# Exploring a minibinder's interface with a flavin reductase family protein

The target is a flavin reductase family protein from the Terrabacteria group, or possibly one domain of it.

Target sequence: MSESRTKVKKVLPPATALYPLPAVLVSCAGEVEGVRRDNLITLAWTGVACAEPPMVAIAVRPSRFSHGLIARSGEFVVNVPSSGMSRAVDLCGNVSGRRRDKFALAGLTRAPARVVSAPVVAECPLALECRVRHTYRAGSHDLFVGEVVAVQADEDVVDPRDKIDVARLDPLCYGGGVYWRLGSRLGTYGYSRE

Starting minibinder sequence: SELYDSLSPADQYLYDSFRSQLRDILNQYRITKNAKLLFEKLLDDYQDVQEHPDFSPEEKAAAKEAYDEILAQARAEVAQ

This is the structural model for those sequences.
């Protein structure tokens, strides 16, 4: 058994040091000065918010171009990239979309959503189409809580029972300024009781 | 500052978010040490604010003050 003893803790300043995080591409669209615009932003600050109805949350700065699009349209898409897409995801997180077409810059393809008017990223194996139900002003970010109104997934990441196979999905992770892959499988929920 | 204090609460909220945004870019540089990326992102985000339809002229002036301050800090850190 381990001979290790309790390690001494360092006290650090308050920070958003919750790891690991996903890395997702959020797409949105809306009319700006009479012209339809869309955009992509890279987010790590996203998570599941509710099971019934199914809801996810994203944190977006009010000063971002996409914040205005989401707030006015009431819609957004969470596109889940595979780990092989890390360069495109990084590019989308490091340029502004107000003056540029991020789909073109990142080599990504618009595809139609099933329910919402915002585009889906065709290259992402999973997309969650969301309608905003709640907005909370947290400080530097607004938290948009969106109901998932449609889910699109590539056929090869879905098992015969229409369950998402997370290993095949191979989702991109983020932490400490670094992009990561998922590691090895450890066990199925409840395996500690077997 | 007098400029910040003259803003409405909603405009102060947008301004505070922007200043936080620029500070985050500088914090990222302290990790990556990528000076080209630092200055490109600062300029890019500043230009977005100057073209933002919801920012008043007063907010844009205040944002310029925040940008100039962070830019000066960035230049000093890159020079070290």
């Amino acid at each position: 058994m381990s001979e290790s003893r309790t390690k001494v803790k360092k006290v650090l300043p308050p920070a958003t040091a919750l790891y690991p995080l996903p890395a997702v591409l959020v797409s949105c669209a809306g009319e700006v000065e009479g012209v339809r615009r869309d955009n992509l932003i890279t987010l790590a600050w996203t998570g599941v918010a509710c099971a019934e109805p199914p809801m996810v949350a994203i944190a977006v700065r009010p000063s971002r171009f996409s914040h205005g699009l989401i707030a006015r349209s009431g819609e957004f898409v969470v596109n889940v990239p595979s780990s092989g897409m890390s360069r495109a995801v990084d590019l989308c997180g490091n340029v502004s979309g107000r003056r540029r077409d991020k789909f073109a810059l990142a080599g990504l393809t618009r595809a139609p959503a099933r329910v919402v008017s915002a585009p889906v990223v065709a290259e992402c194996p999973l997309a969650l189409e969301c309608r905003v139900r709640h907005t909370y002003r947290a400080g530097s970010h607004d938290l948009f809580v969106g109901e998932v109104v449609a889910v699109q997934a590539d056929e090869d990441v879905v098992d015969p029972r229409d369950k998402i196979d997370v290993a095949r999905l191979d989702p991109l992770c983020y932490g400490g300024g670094v992009y990561w892959r998922l590691g090895s499988r450890l066990g199925t929920y409840g395996y500690s009781r077997e | 500052s007098e400029l910040y204090d003259s803003l409405s609460p909603a405009d102060q909220y947008l301004y505070d978010s922007f200043r936080s945004q620029l500070r985050d870019i500088l914090n990222q540089y302290r990790i990556t040490k990528n000076a080209k990326l630092l200055f490109e992102k600062l300029l890019d985000d500043y230009q977005d604010v100057q073209e933002h339809p919801d920012f008043s002229p007063e907010e844009k002036a205040a944002a310029k003050e925040a940008y100039d301050e962070i830019l000066a800090q960035a230049r000093a850190e890159v020079a070290q």

All structures and binding outcomes described here are computed, not measured.

## 1. What does H52S do in a binder loop?

The binder's H52 sits in a loop and only grazes target S63 and R98. Swapping it for serine is expected to help, so this design becomes the parent, the base for further swaps.

S52 hydrogen-bonds to target R98, and elsewhere binder D24 gains a salt bridge to target R61. The small hydroxyl side chain may fit beside the arginine more easily than a histidine ring.

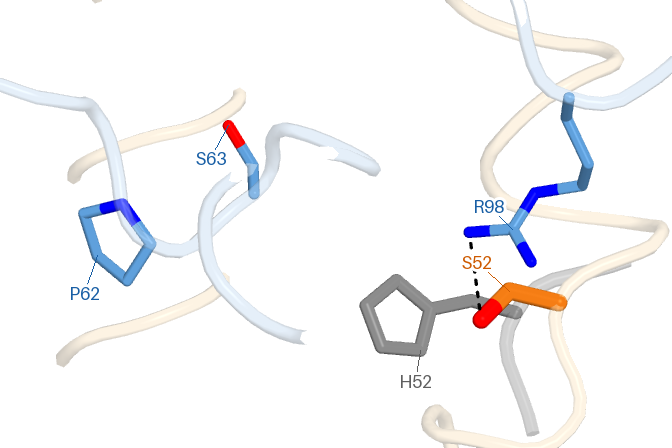
Close-up of H52S, with the old side chain in gray, the new one in orange, and target P62, S63 and R98 in blue. The close-ups each come from a single predicted structure, whose polar contacts are dashed; the description keeps to bonds found in a majority of the models.

## 2. How does the parent respond to I25V/K41R/E59V?

Binder K41, in helix 3, hydrogen-bonds to target N94, while I25 in helix 2 and E59 in helix 4 make no lasting target contact. The modelled interaction gets stronger, and all three swaps carry forward.

R41 keeps the hydrogen bond and also rests against N94, despite lying near the target's positive R64. Binder L37 settles against N94 too, although helix 2 loses some packing. Neither valine engages the target, so arginine's broad head group is a plausible contributor, but the trial does not isolate it.

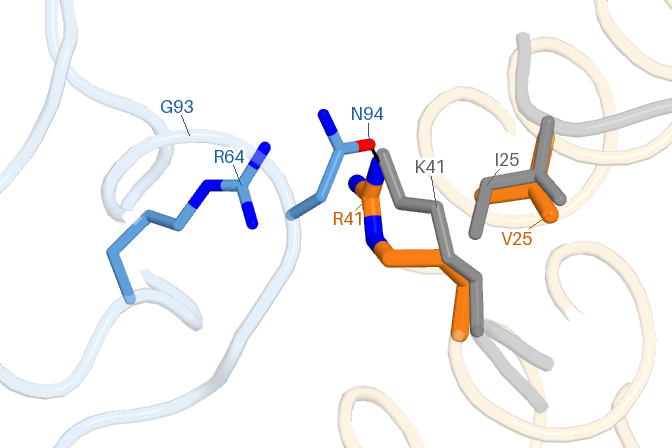
Close-up of K41R and I25V with target R64, G93 and N94.

## 3. Does Q28N make a difference?

Q28 lies in binder helix 2 without a regular partner on the target. Shortening it to asparagine is predicted to be tolerated, with no clear gain, and the parent stays. N28 has no partner either, which probably explains the indifference.

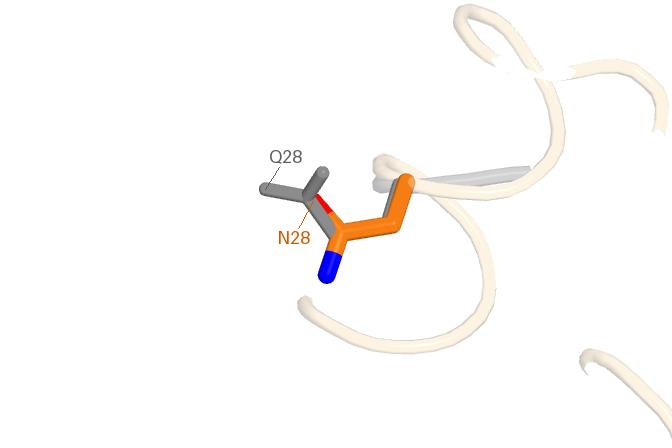
Close-up of Q28N, with no target residue near enough to be drawn.

## 4. What happens to helix 2 with Y13E/S17A?

Binder Y13 lies against target R137 and G139, hydrogen-bonding to D142 and the backbone of G139 and H141. Binder S17 touches target P62 and S140, bonds to the S140 backbone, and uses its own backbone to bond to R61. Predicted binding is about the same after the swaps, and the parent is kept.

E13 only brushes target R137, A17 retains just the packing against S140, and binder S20 loses its hydrogen bond to target R61. The contacts do not explain why these losses cost so little.

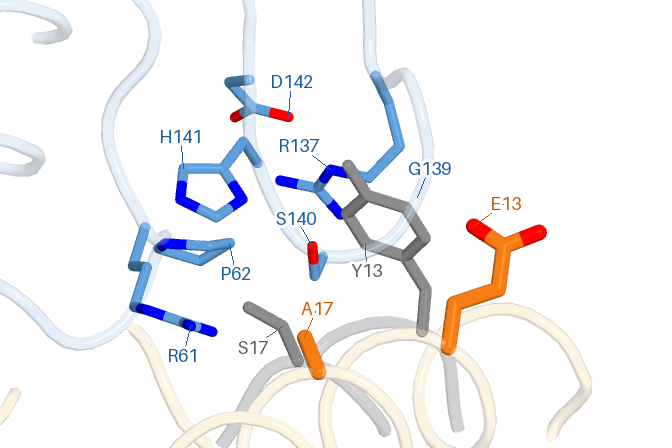
Close-up of Y13E/S17A with target R61, P62, R137, G139, S140, H141 and D142.

## 5. What does reversing a charge with R41D do?

Binder R41 leans on and hydrogen-bonds to target N94, close to the like charge of target R64. Aspartate here is computed to be unfavorable, so arginine stays.

D41 scarcely reaches N94. Binder L37 also loses its hold on N94, and binder D44 its bond to the target's S96 backbone. Reaching N94 seems to matter more than relieving the repulsion from R64.

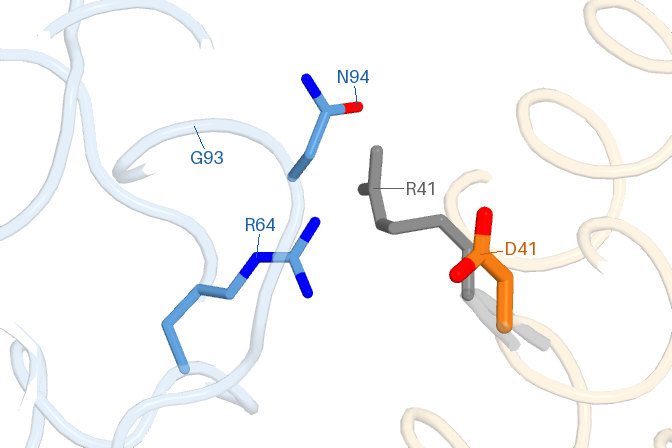
Close-up of R41D with target R64, G93 and N94.

## 6. How does Y13W/L37K/S52E fare?

In the parent, Y13 contacts target R137, G139, H141 and D142, L37 rests on target N94, and S52 now only skims target R98. The combination is expected to hurt and is set aside.

W13 packs against target P62, R137 and D142 and still bonds to the G139 backbone, but loses the hydrogen bonds to H141 and D142. K37 leaves the interface, while E52 forms salt bridges with target R72 and R98. The losses may outweigh these new charge pairs, though no single swap can be blamed.

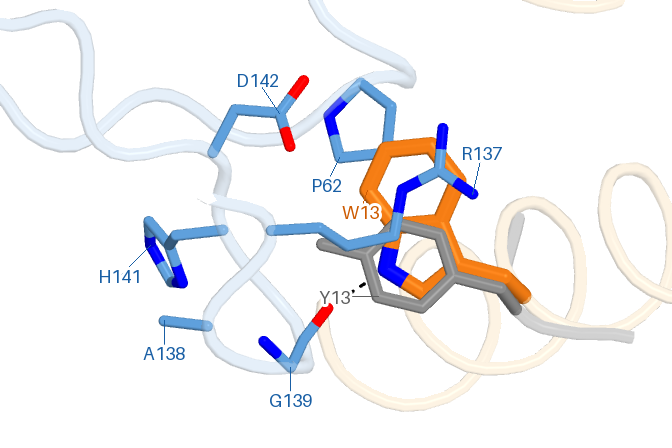
Close-up of Y13W with target P62, R137, A138, G139, H141 and D142.

## 7. What follows from S17Q/R41T/D48E?

Binder S17 sits against target R61, P62 and S140, and R41 holds target N94. In helix 3, binder D48 hydrogen-bonds to target S96 and engages R98 through a salt bridge and a backbone hydrogen bond. The modelled interaction gets far weaker, and the parent stands.

The binder can no longer be placed reliably, so its new contacts are unknown. Longer side chains at 17 and 48 might crowd close-fitting sites, and threonine might fall short of N94.

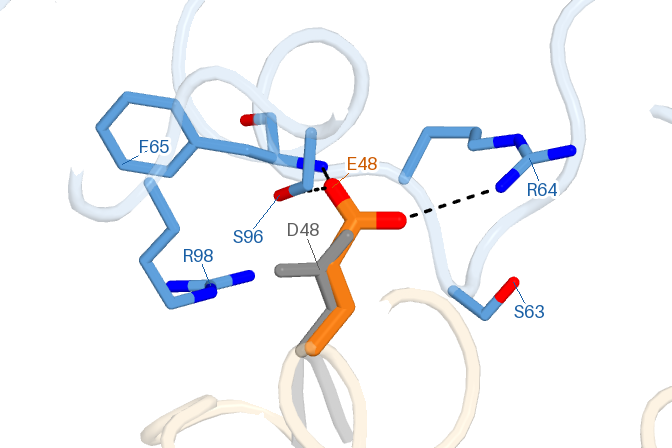
Close-up of D48E with target S63, R64, F65, S96 and R98.

## 8. What does the added positive charge of Q12K/Y13R do?

In binder helix 2, Q12 has no persistent target contact, while Y13 lies along target R137 and bonds to G139, H141 and D142. The pair is predicted to be advantageous, and both swaps enter the parent.

R13 forms a salt bridge with target D142, keeps the bond to the G139 backbone, and still lies against R137 despite their shared charge. Binder S17 loses its packing with target P62. Since K12 finds no partner, the salt bridge is the likelier explanation, although the swaps are only tested together.

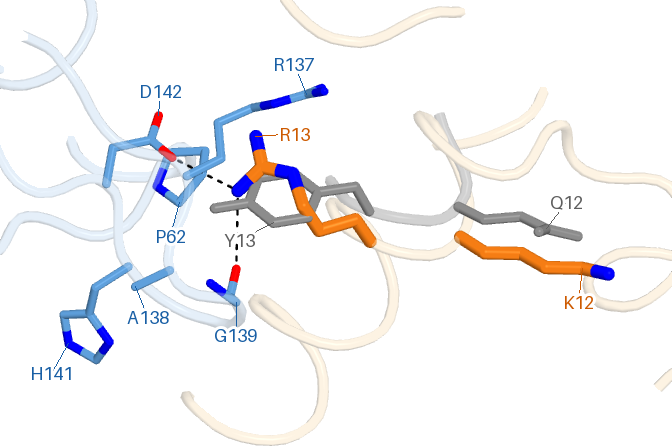
Close-up of Q12K/Y13R with target P62, R137, A138, G139, H141 and D142.

## 9. How does the interface take S17Q/L37I/R41H?

Binder S17 hydrogen-bonds with target R61 and S140, while L37 and R41 both lean on target N94. These swaps are computed to be strongly unfavorable and are dropped.

H41 still bonds to N94, but I37 loses contact. Q17 bonds to the target's G139 backbone, while binder R13 loses both that bond and its salt bridge to D142. Binder S20 also lets go of target R61. Glutamine may be displacing its neighbor, which would fit its presence in trial 7.

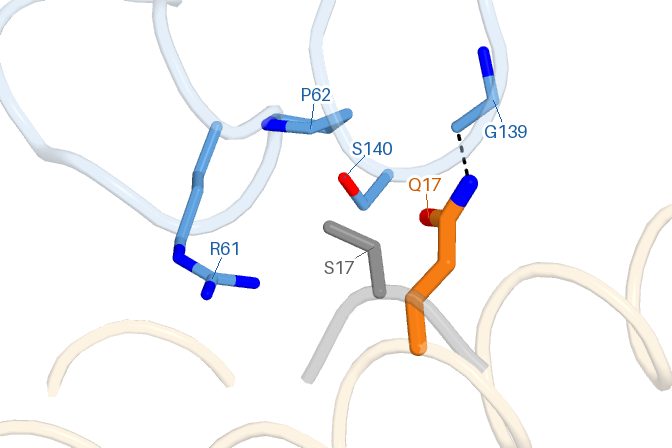
Close-up of S17Q with target R61, P62, G139 and S140.

## 10. What does the polar swap L14Q change?

L14, in binder helix 2, nestles against P62 in a target loop. With glutamine the modelled interaction gets weaker, so leucine remains.

Q14 makes no stable target contact. Proline's ring offers a nonpolar surface, which probably suits leucine better than an amide that is comfortable in water.

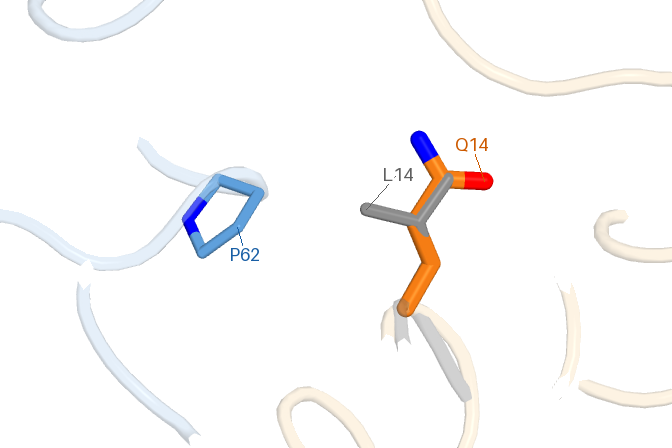
Close-up of L14Q with target P62.

## 11. What comes of removing a charge with D44Q?

D44, in binder helix 3, touches target S96, bonds to its backbone and forms a salt bridge with target R100. The swap is computed to be roughly neutral, and the parent keeps aspartate.

Q44 gives up the salt bridge but bonds to the backbone of target N94 and S96 and lies against V95 and S96. These contacts may compensate for the lost charge pair.

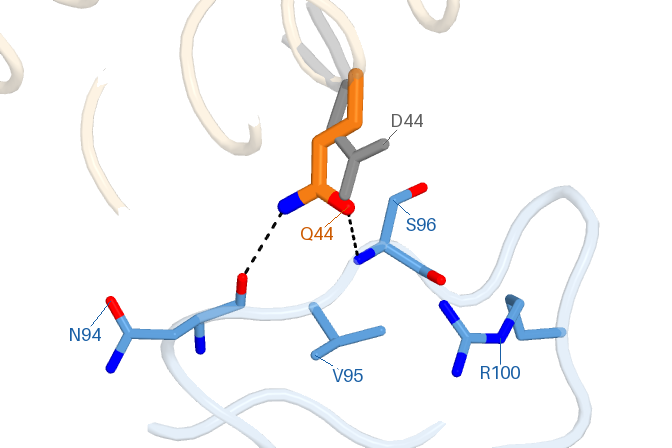
Close-up of D44Q with target N94, V95, S96 and R100.

## 12. What is the effect of Q21W/Q47Y/E51Q?

Q21, in binder helix 2, rests against target R61 and hydrogen-bonds to S63. In binder helix 3, Q47 grazes target R99, while E51 touches R98 and forms a salt bridge with R99. The set is predicted to be highly damaging and is not kept.

W21 lies against target R61 and R64 without bonding to S63, Y47 has no firm contact, and Q51 merely brushes R99. Losing polar links on both helices could explain the size of the drop.

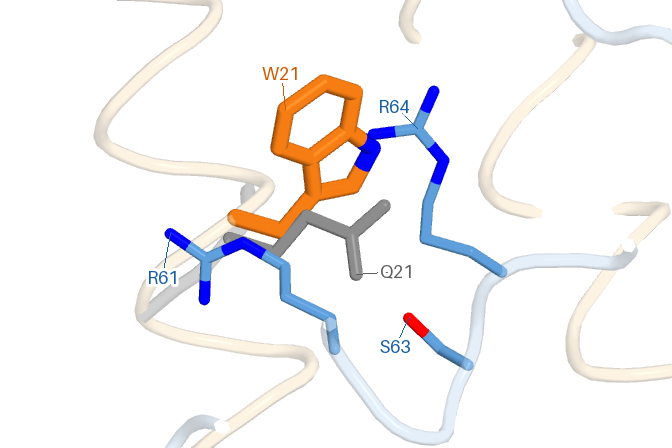
Close-up of Q21W with target R61, S63 and R64.

## 13. How do the nonpolar swaps S17A/Q21M/R41M behave?

All three binder residues make hydrogen bonds to the target: S17 with R61 and S140, Q21 with S63, and R41 with N94. Replacing them is expected to hurt, and the parent is unchanged.

A17 still touches target S140, M21 meets R61 and R64, and M41 meets N94, but those hydrogen bonds vanish, as does the one from binder S20 to R61. Packing alone appears to be a poor substitute. Because S17A is part of a tolerated pair in trial 4, suspicion falls more on the methionines.

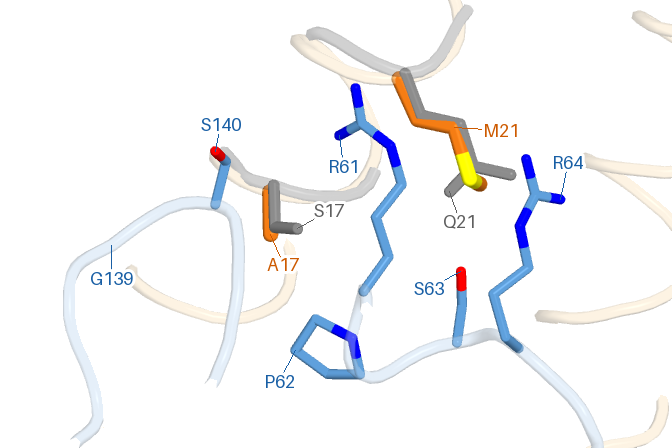
Close-up of S17A and Q21M with target R61, P62, S63, R64, G139 and S140.

## 14. Does side-chain length matter in D45E/Q50S/E51D?

Along binder helix 3, D45 pairs with target R64, E51 pairs with target R99 and touches R98, and Q50 has no consistent partner. The swaps preserve charge but are computed to be unfavorable, so they are left out.

Both salt bridges survive, and S50 remains unengaged. Binder Q21 switches its hydrogen bond from target S63 to R61, hinting at a small shift in fit, but the contacts offer no clear explanation.

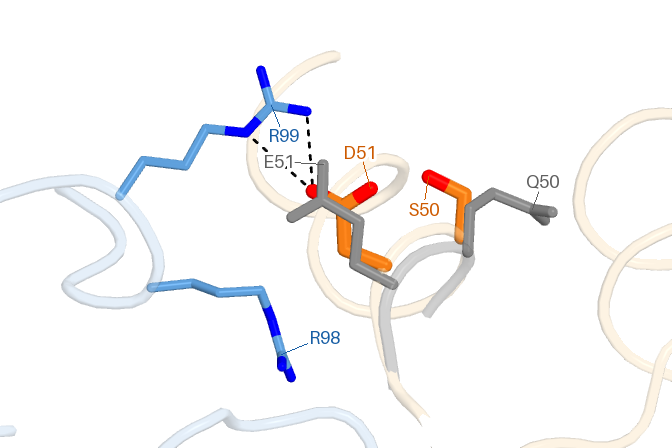
Close-up of E51D and Q50S with target R98 and R99.

## 15. Where does R13D/D48W/D54K lead?

Each of these binder residues forms a salt bridge with the target: R13 with D142, D48 with R98, and the loop residue D54 with R72. The combination is predicted to be severely damaging and is discarded.

No trustworthy arrangement of the complex emerges. Charge reversals could turn attraction into repulsion, and tryptophan may be too bulky beside target S96 and R98. Glutamate at 13 is tolerated in trial 4, so an acid there may not be the main problem.

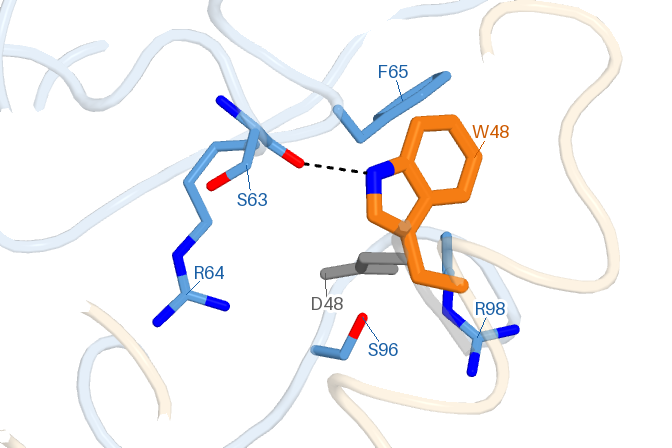
Close-up of D48W with target S63, R64, F65, S96 and R98.

## 16. How does Q21H/E51K compare with the parent?

Binder Q21 contacts target R61 and bonds to S63, while binder E51 lies against target R98 and pairs with R99. The modelled interaction gets much weaker, and neither swap is adopted.

H21 keeps the R61 contact but not the S63 bond, and K51 places a positive charge beside R99. Binder D44 also loses its bond to the target's S96 backbone. Repulsion probably contributes, though its share cannot be separated from that of the lost hydrogen bonds.

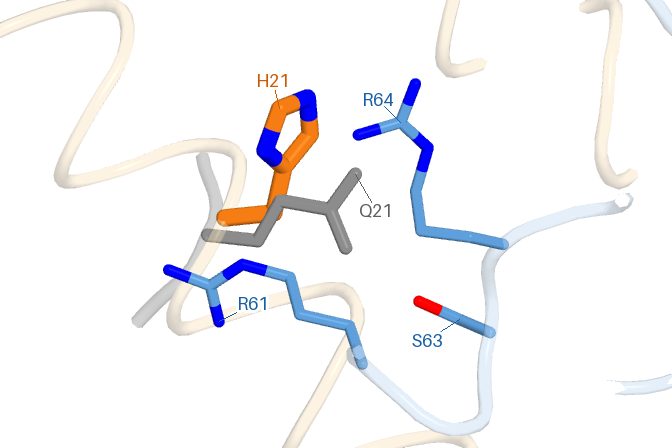
Close-up of Q21H with target R61, S63 and R64.

## 17. What do the hydrophobic swaps L14M/L37V do?

Binder L14 sits against target P62, and binder L37 against target N94. Exchanging them is expected to hurt a great deal, so both leucines stay.

M14 still meets P62, but V37 hardly reaches N94, and binder D44 loses its bond to the target's S96 backbone. Valine is shorter than leucine and less suited to a helix, which may loosen this part of the interface, though the contacts only partly explain so large a loss.

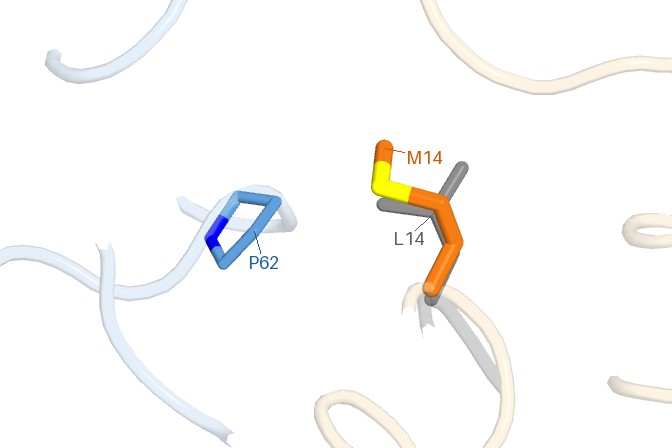
Close-up of L14M with target P62.

## The resulting design and what the target wants

The best design is the parent from trial 8, which carries Q12K/Y13R/I25V/K41R/H52S/E59V. It is predicted to bind far better than the starting design, and its interface is modelled with confidence.

Final sequence: SELYDSLSPADKRLYDSFRSQLRDVLNQYRITKNAKLLFERLLDDYQDVQESPDFSPEVKAAAKEAYDEILAQARAEVAQ

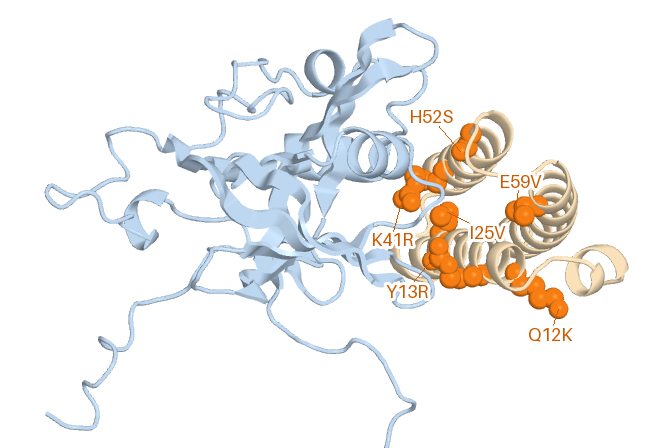
The whole final complex, with the target in pale blue, the binder in pale orange, and side chains that differ from the start as orange spheres.

The target presents a site made largely of loops and rich in arginine, and the predictions favor meeting it with acids. Binder D24 pairs with target R61, D45 with R64, D48 with R98, E51 with R99, and D54 with R72. Binder position 44 is more forgiving, accepting aspartate or a glutamine that bonds to the target backbone. In the nearby binder loop, serine is favored over histidine at 52.

On binder helix 2, the predictions favor arginine at 13 facing target D142, leucine at 14 against P62, a small residue at 17 beside S140, and glutamine at 21 bonding to S63. On helix 3, they favor leucine at 37 and arginine at 41, both reaching target N94. Many of these preferences rest on grouped swaps, with the cleanest evidence at binder positions 14, 41, 44 and 52.

The predictions argue against glutamine at binder position 14 and aspartate at 41. More tentatively, they favor designs that avoid enlarging 17 or 48, replacing the leucine at 37, trading hydrogen bonds for plain packing at 21 and 41, or putting positive charge where 51 and 54 face the target's arginines.